The starting design was an antibody Fv modelled against a Rieske domain-containing protein from an Acidiferrobacteraceae bacterium. All structures and binding effects described here were computed, not measured. Numbering runs sequentially along each chain.

Target: MTTELIHIANTTDIEPSGMFRAIINGHAYLVAHIDNEYYCTDDLCTHEDSSLYLGSLHGDCVSCTLHGSRFNLKTGEPLDEPAIEALKTYQVTQDGDKLLINPKPT

Starting design: VH: EVQLQESGPGLVKPSQSLSLTCTVTGYSITDFYHWNWLRQLPGNKLEWMGYIDFKGNTYYNPSLKRRISITRDTSKNQFFLQLNSVTTEDTATYYCARYRASNGQLDDYWGQGTSVTVSS VL: DIQMTQTTSSLSASLGDRVTISCRASQDIVKELNWYQQKPDGTVKLLIYYASKLQSGVPSRFSGSGSGTDYSLTISNLDQDDIATYFCQQDTVNGTTFGGGTKLEIK

Here is the predicted structure of the unmutated complex.
């Protein structure tokens, strides 16, 4: 059996240095367009259940709106207190203008 | 200021094709965004029909399957709806709209709507 | 696909009243929900995004709340300008789904 990939976004949903929020089966994903590549993480901040999509993307990092915690979206790693736990990340595959993810975290 | 305006015939016979034009001013349809067609059926039922994006790719509501086609003329800054094999169930007010901005740019612009009746 | 249900199709209230319009999603949409106003002349305007965030230029007497599958729009201090039909809406990668609408009349 092969892992079924999920169509999470289209490339035209996400401008360069932009973000897109997708909800699949009650789970919120964040897709970011960084340096001509696409990255996918969980959308909810691990410190608090707030949406990272509503924050600001600067370079590789997004800041959580509630506490200002930053995460690197390429790796999921938290950069600032109070966040300690990394975001789950998902491998992105591009098929033409479609962005697909493996729903098993990397 | 961004404005969208629908135009086209208000009456179409069953089994024929419905064709509408959206004329956009104040923003180029090739710069960004999804350029949408929607309709409001009797009973206040709003239905998203599909869009053409700024690169020219199309996405359609599965309920309209192979009856719908959305195209554009970038030199006139217009995009078009074609709905084939219409029935009286396609009688509605049709809207074009620009929406779906990336983070931090939540601008929605809708046309005024144009009424289309499908009747023999 | 996600179904959006507004069980109340019409609502009548008085000027100055506070009303609440409900919307239910067929699955958890994690606050991915917008509220739109459609005036009697057909014009459509975004009011609320991300379930509770007020769009620029919208009066603060409009507010949104909810999570999971259950969401609501509250309109305080009803004004004659609030005569409209109100729709909840949810976006997905595969398109957009609207609720059935709630028509508000003031009498």
């Amino acid at each position: 059996m092969t892992t079924e990939l999920i169509h999470i976004a289209n490339t035209t949903d996400i401008e360069p240095s932009g973000m897109f929020r997708a909800i699949i089966n009650g789970h919120a994903y964040l897709v970011a367009h960084i340096d001509n590549e696409y990255y996918c993480t969980d959308d909810l901040c691990t410190h608090e259940d707030s949406s990272l999509y509503l924050g600001s993307l600067h370079g590789d990092c997004v800041s959580c709106t509630l506490h200002g915690s930053r995460f690197n979206l390429k790796t999921g790693e938290p950069l600032d207190e109070p966040a300690i736990e990394a975001l789950k990340t998902y491998q992105v595959t591009q098929d033409g203008d479609k962005l697909l993810i493996n729903p098993k975290p990397t | 200021e961004v404005q969208l305006q629908e135009s086209g015939p208000g009456l179409v016979k069953p089994s024929q094709s419905l064709s509408l034009t959206c004329t956009v001013t104040g923003y180029s349809i090739t710069d960004f965004y999804h350029w949408n067609w929607l309709r409001q059926l009797p009973g206040n039922k709003l239905e998203w029909m599909g869009y053409i994006d700024f690169k020219g790719n199309t996405y359609y509501n599965p309920s309209l399957k192979r009856r719908i086609s959305i195209t554009r003329d970038t030199s006139k800054n217009q995009f078009f709806l074609q709905l084939n094999s219409v029935t009286t169930e396609d009688t509605a007010t049709y809207y074009c709209a620009r929406y779906r901005a990336s983070n931090g740019q939540l601008d929605d612009y809708w046309g005024q709507g144009t009424s289309v009746t499908v009747s023999s | 696909d996600i179904q959006m249900t507004q069980t109340t199709s019409s609502l009548s209230a008085s000027l100055g009243d506070r009303v609440t319009i409900s919307c239910r999603a067929s699955q958890d949409i994690v606050k991915e929900l917008n509220w739109y106003q459609q005036k009697p002349d057909g014009t459509v305007k975004l009011l609320i995004y991300y379930a509770s965030k007020l769009q620029s230029g919208v009066p603060s007497r409009f507010s949104g709340s909810g999570s999971g599958t259950d969401y609501s729009l509250t309109i305080s201090n009803l004004d004659q300008d609030d005569i409209a039909t109100y729709f909840c809406q949810q976006d997905t990668v595969n398109g957009t789904t609207f609720g059935g609408g709630t028509k508000l009349e003031i009498k």

The heavy chain gathered around target Thr12, Asp13 and Glu15, in and just after a short helix, and reached target Asp97. The light chain covered target strand residues His7 to Ala9, Arg21 and Ile23, along with nearby Gly26 and Leu54.

## Candidate 1

The light chain received histidine in place of Asp28, tyrosine in place of Ile29 and methionine in place of Glu32. Predicted affinity was lower. The variant could not be placed reliably, so the cause remained unclear. Previously, these CDR-L1 residues had lain by target Gly26, Ile23 and Arg21, with Glu32 forming a salt bridge to the arginine.

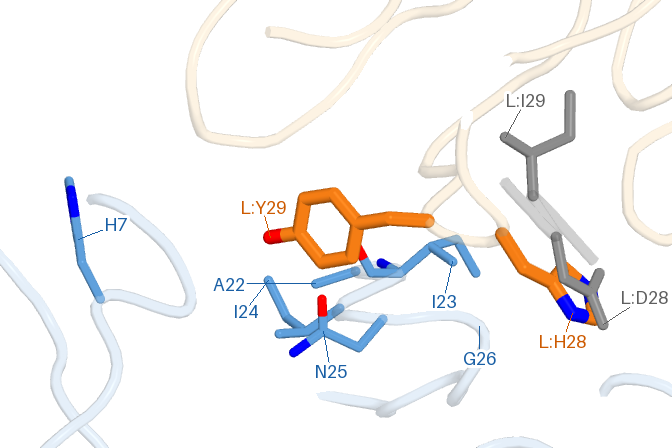
Light-chain His28 and Tyr29 overlaid on the earlier pose near target Ile23 and Gly26, with old side chains gray, new ones orange and target residues blue. Throughout, dashed lines are the polar contacts of just the one model drawn; the discussion ignores those that don't recur across predictions.

## Candidate 2

Heavy-chain valine in place of Lys55, isoleucine in place of Tyr59 and threonine in place of Gln105 were together predicted to diminish binding. Lys55 had rested against target Thr12, Tyr59 had grazed target Asn10, and Gln105 had lacked a steady partner. No dependable pose emerged to explain the loss.

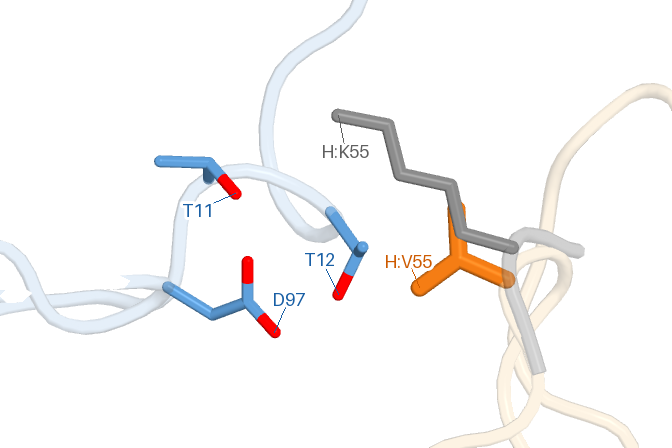
Heavy-chain valine in place of Lys55, with target Thr11, Thr12 and Asp97.

## Candidate 3

This candidate combined heavy-chain tryptophan in place of Tyr59 and lysine in place of Asn103 with light-chain phenylalanine in place of Tyr50. Predicted binding was improved, and it became the incumbent.

The larger Trp59 ring lay against target His7 and Asn10. In CDR-H3, Lys103 turned marginal contacts into packing with target Met19, Tyr53 and Leu54, adding a backbone-to-backbone hydrogen bond with Met19. Phe50 kept the tyrosine's partners. Fuller surface coverage probably helped, though no mutation was tested alone.

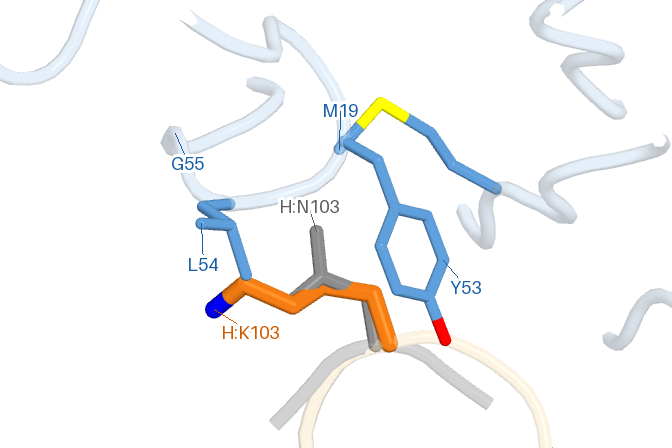
Heavy-chain lysine in place of Asn103, with target Met19, Tyr53 and Leu54.

## Candidate 4

With heavy-chain arginine in place of Ser102 and tyrosine in place of Lys103, predicted binding was essentially unchanged. Position 102 lost its hydrogen bond to target Glu15, and heavy-chain Trp59 left target Asn10. Tyr103 still covered target Met19 and Tyr53, and its backbone bonded to the latter instead of the former, perhaps compensating. The incumbent stayed.

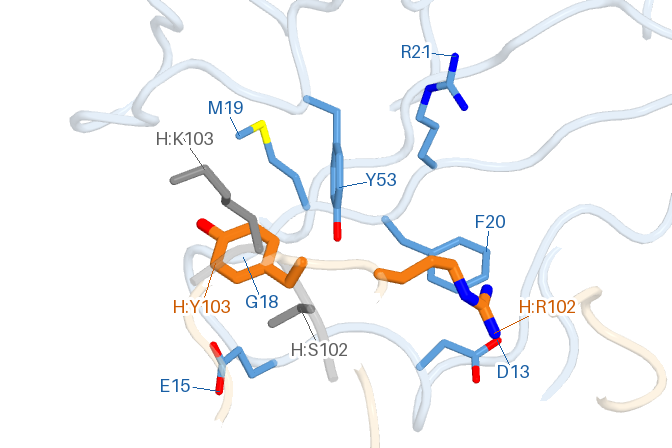
Heavy-chain Arg102 and Tyr103, with target Glu15, Met19 and Tyr53.

## Candidate 5

Heavy-chain methionine in place of Phe32 and light-chain glycine in place of Glu32 were predicted to be tolerated, with no clear gain. The phenylalanine had covered target Thr12, Ile14 and Glu15; methionine kept only Glu15. Glycine gave up the salt bridge to target Arg21, suggesting that this charge pair was dispensable here. Neither mutation was kept.

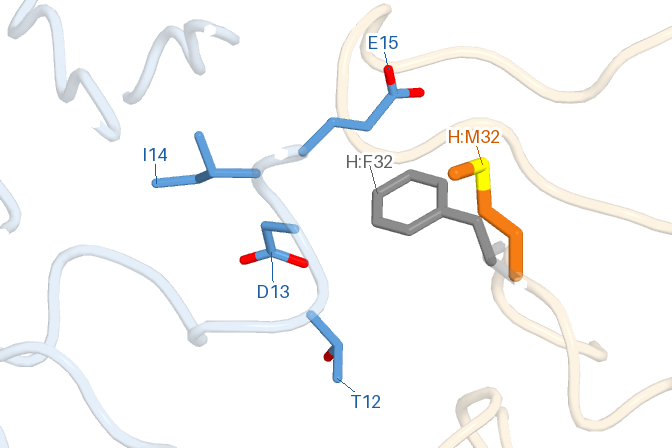
Heavy-chain methionine in place of Phe32, beside target Thr12 to Glu15.

## Candidate 6

Carrying heavy-chain tryptophan in place of Phe32 and light-chain isoleucine in place of Lys53, this candidate was predicted to bind more tightly. Tryptophan retained the old CDR-H1 contacts and extended to target Pro16. Isoleucine settled against target Leu54, which lysine had only brushed. Both plausibly buried more nonpolar surface, and both passed into the new incumbent.

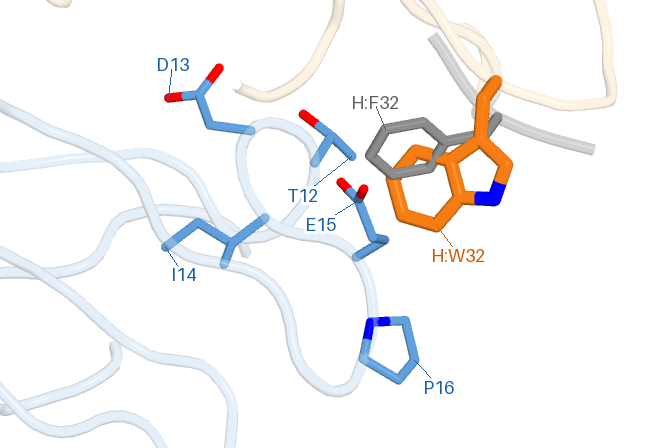
Heavy-chain tryptophan in place of Phe32, beside target Thr12 to Pro16.

## Candidate 7

Heavy-chain arginine in place of Ala101 came with light-chain phenylalanine in place of Val30. Predicted affinity was much lower. Arginine formed a salt bridge with target Asp13, and phenylalanine preserved valine's contacts, but light-chain Glu32 lost touch with target Ile23. Crowding was possible, although the contacts did not account for so large a drop.

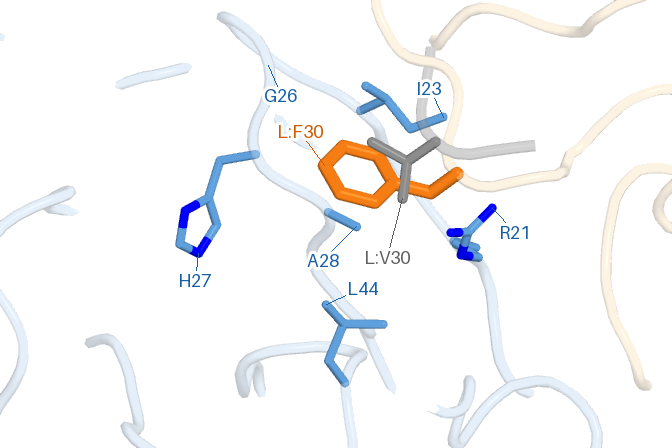
Light-chain phenylalanine in place of Val30, with target Arg21, Ile23 and Gly26.

## Candidate 8

Heavy-chain leucine in place of Ala101 and light-chain tryptophan in place of Val93 were predicted to be damaging. Leucine met target Asp13, while tryptophan spread beyond valine's patch to target Phe20, Ala22 and Ile24 and hydrogen-bonded to the target His7 backbone. Light-chain Thr92 replaced Glu32 against target Ile23. The wider footprint did not explain the loss, though enlarging Ala101 had again accompanied one.

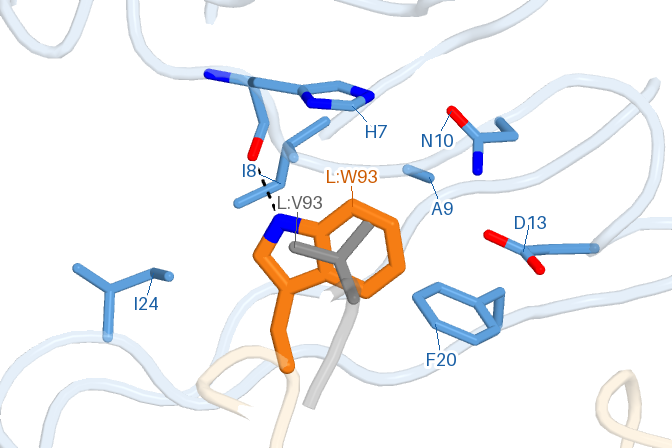
Light-chain tryptophan in place of Val93, with target His7, Phe20 and Ile24.

## Candidate 9

On its own, heavy-chain serine in place of Asp53 was predicted to boost binding. Serine stayed against target Thr12 without aspartate's hydrogen bond. Heavy-chain His34 gained packing with that threonine and heavy-chain Tyr51 bonded to target Asn10, while heavy-chain Lys55 lost a salt bridge to target Asp97. A smaller, uncharged residue may have let CDR-H2 sit better on this acidic surface. This became the incumbent.

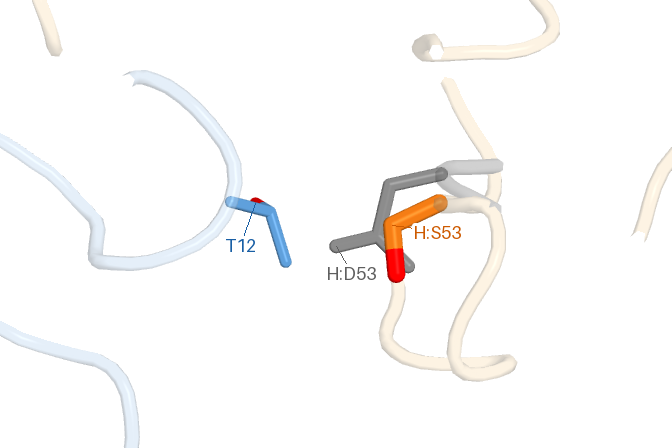
Heavy-chain serine in place of Asp53, with target Thr12.

## Candidate 10

The heavy chain took tyrosine in place of both Asn57 and Ser102. Predicted binding was sharply reduced. Tyr57 touched target Asp97 without asparagine's hydrogen bond. Tyr102 lay against target Tyr53, abandoning the backbone-to-backbone bond that serine now made with target Asp13. Ring packing apparently substituted poorly for these polar links.

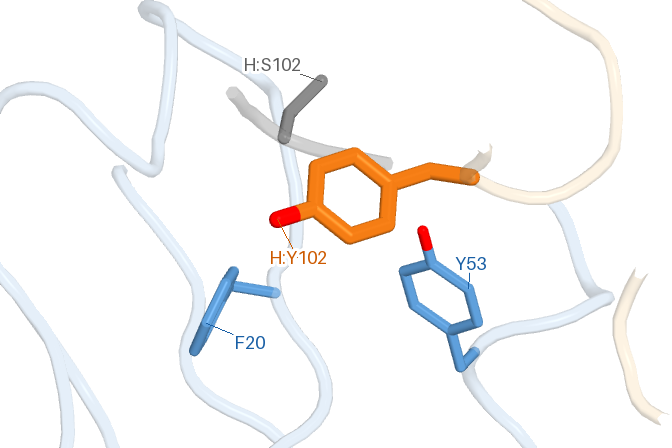
Heavy-chain tyrosine in place of Ser102 near target Phe20 and Tyr53, with the old binder overlaid on the new pose.

## Candidate 11

Heavy-chain tryptophan in place of Tyr51 and tyrosine in place of Phe54 left predicted affinity about level. Position 54 stayed against target Thr12, but position 51 lost its hydrogen bond to target Asn10. Heavy-chain Asn57 and Arg100 released target Asp97 and Glu15, respectively, while heavy-chain Lys55 regained its bridge to Asp97, possibly offsetting this. The incumbent remained.

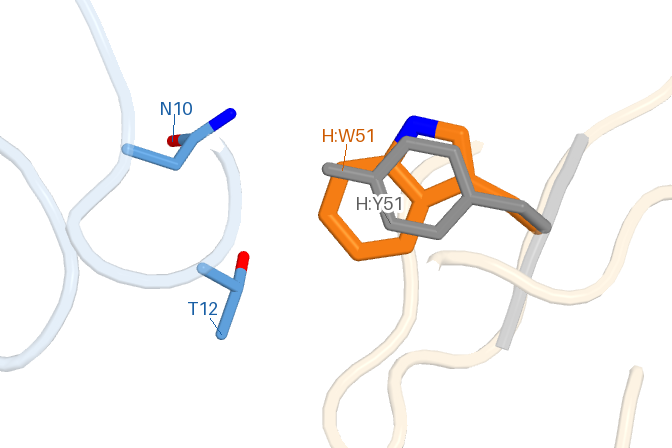
Heavy-chain tryptophan in place of Tyr51, with target Asn10 and Thr12.

## Candidate 12

Given heavy-chain aspartate in place of Trp59 and light-chain isoleucine in place of Asn94, the Fv was predicted to bind more weakly. Tryptophan had by now been lying against target His7 and Lys98, whereas aspartate only skimmed target Asn10. Position 94 lost a faint contact with target His7. Removing the large ring was the likelier cause, and the return of the heavy-chain Lys55 salt bridge did not make up the loss.

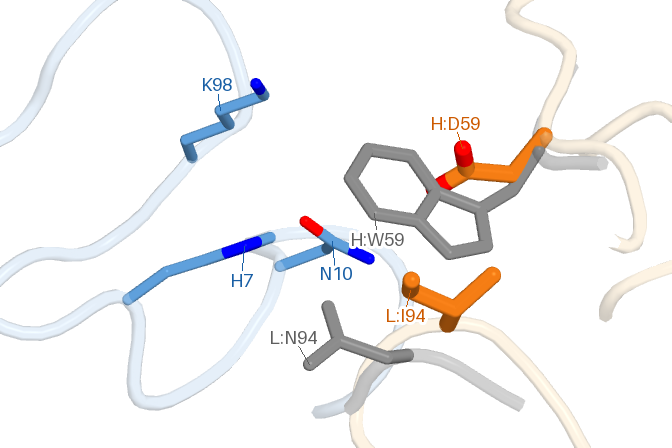
Heavy-chain Asp59 and light-chain Ile94, with target His7, Asn10 and Lys98.

## Candidate 13

Heavy-chain glutamine in place of Asn57 and isoleucine in place of Ser102 joined light-chain tryptophan in place of Phe50. The set was predicted to be severely damaging. Trp50 kept the same partners, but the hydrogen bonds to target Asp97 and Asp13 disappeared, as did heavy-chain Arg100's salt bridge to target Glu15. Gln57 merely touched target Asp97, and Ile102 target Glu15. As in candidate 10, lost polar contacts seemed the likely reason.

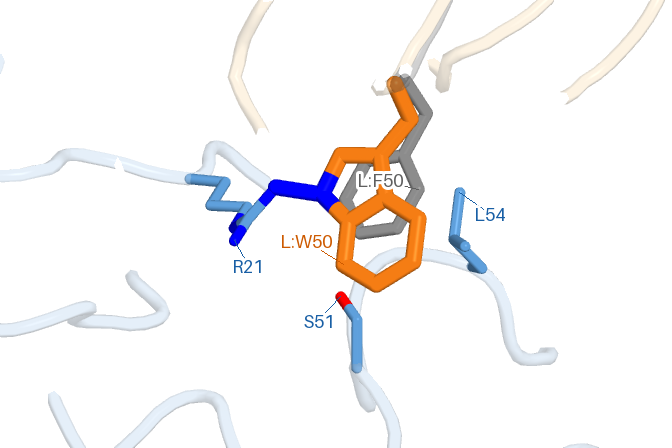
Light-chain tryptophan in place of Phe50, with target Arg21, Ser51 and Leu54.

## Candidate 14

With heavy-chain arginine in place of Asn57 and tyrosine in place of Trp59, predicted binding was reduced. Arginine made a salt bridge to target Asp97. However, the smaller ring exchanged target His7 and Lys98 for target Asn10, to which heavy-chain Tyr51 no longer bonded. These losses may have outweighed the new charge pair.

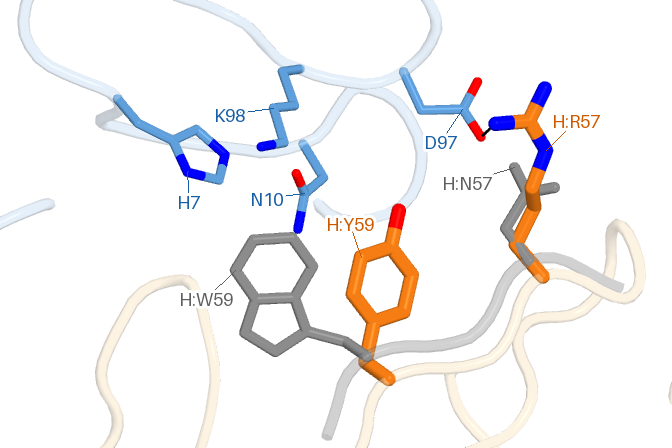
Heavy-chain Arg57 and Tyr59, with target His7, Asn10, Asp97 and Lys98.

## Candidate 15

Heavy-chain asparagine in place of Tyr51 and aspartate in place of Arg100, plus light-chain arginine in place of Glu32, gave far lower predicted affinity. The pose was too uncertain to read. Tyr51 had bonded to target Asn10, and the other mutations reversed charges that had paired with target Glu15 and Arg21, so repulsion was a plausible cause.

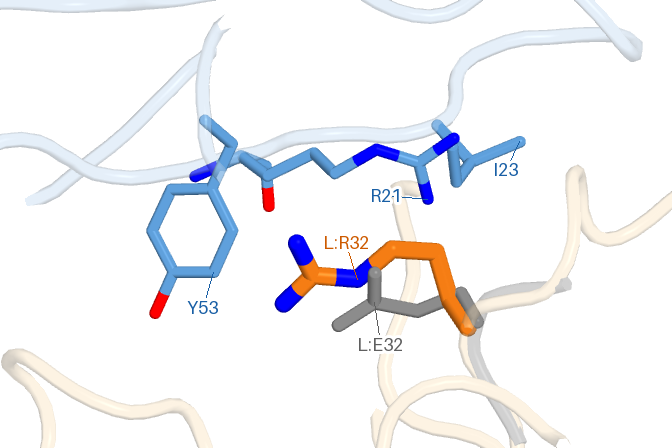
Light-chain arginine in place of Glu32, overlaid on the earlier pose near target Arg21 and Ile23.

## Candidate 16

This candidate had heavy-chain arginine in place of Ser53, with light-chain methionine in place of Asp28 and tyrosine in place of Ile29. It was predicted to bind much more weakly. No trustworthy placement was found. Arginine may have been too bulky beside target Thr12, while the CDR-L1 mutations near target Gly26 and Ile23 echoed candidate 1, which also carried Tyr29.

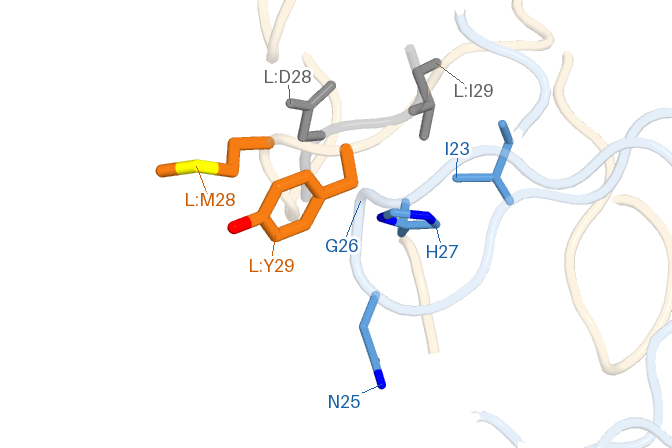
Light-chain Met28 and Tyr29 overlaid on the earlier pose near target Ile23 and Gly26.

## The resulting design

Candidate 9 was best overall, carrying heavy-chain Trp32, Ser53, Trp59 and Lys103 and light-chain Phe50 and Ile53. Its predicted binding was greatly improved over the start, with moderate confidence in the modelled interface.

Final design: VH: EVQLQESGPGLVKPSQSLSLTCTVTGYSITDWYHWNWLRQLPGNKLEWMGYISFKGNTWYNPSLKRRISITRDTSKNQFFLQLNSVTTEDTATYYCARYRASKGQLDDYWGQGTSVTVSS VL: DIQMTQTTSSLSASLGDRVTISCRASQDIVKELNWYQQKPDGTVKLLIYFASILQSGVPSRFSGSGSGTDYSLTISNLDQDDIATYFCQQDTVNGTTFGGGTKLEIK

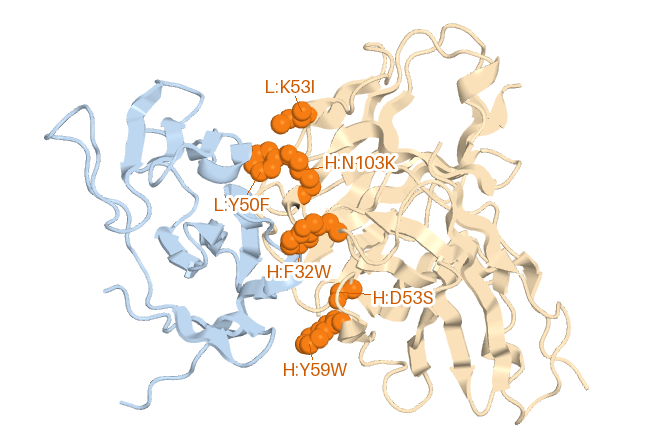
The final complex, with the target pale blue, the binder pale orange and side chains differing from the start as orange spheres.

## What the target wanted

The predictions favored broad rings and nonpolar packing around a polar center, though most mutations were judged only in groups. In the heavy chain, that meant tryptophan at 32 over target Thr12, Ile14 and Glu15, tryptophan at 59 against target His7 and Lys98, and a long or aromatic side chain at 103 near target Tyr53. In the light chain, Phe50 and Ile53 covered target Leu54, while Val30 and Val93 held the target's strands.

Against the target's Thr12 and its acidic neighbors, the predictions favored small, neutral heavy-chain Ser53, the only mutation tested alone. They also favored keeping heavy-chain Asn57, Arg100 and Ser102, partners of target Asp97, Glu15 and Asp13, although arginine at 102 was tolerated in one pairing.

They disfavored combinations that enlarged heavy-chain Ala101, shrank heavy-chain Trp59, replaced heavy-chain Asn57 and Ser102 together, put tyrosine at light-chain 29 or reversed paired charges. An added salt bridge or a wider footprint did not by itself ensure higher predicted affinity.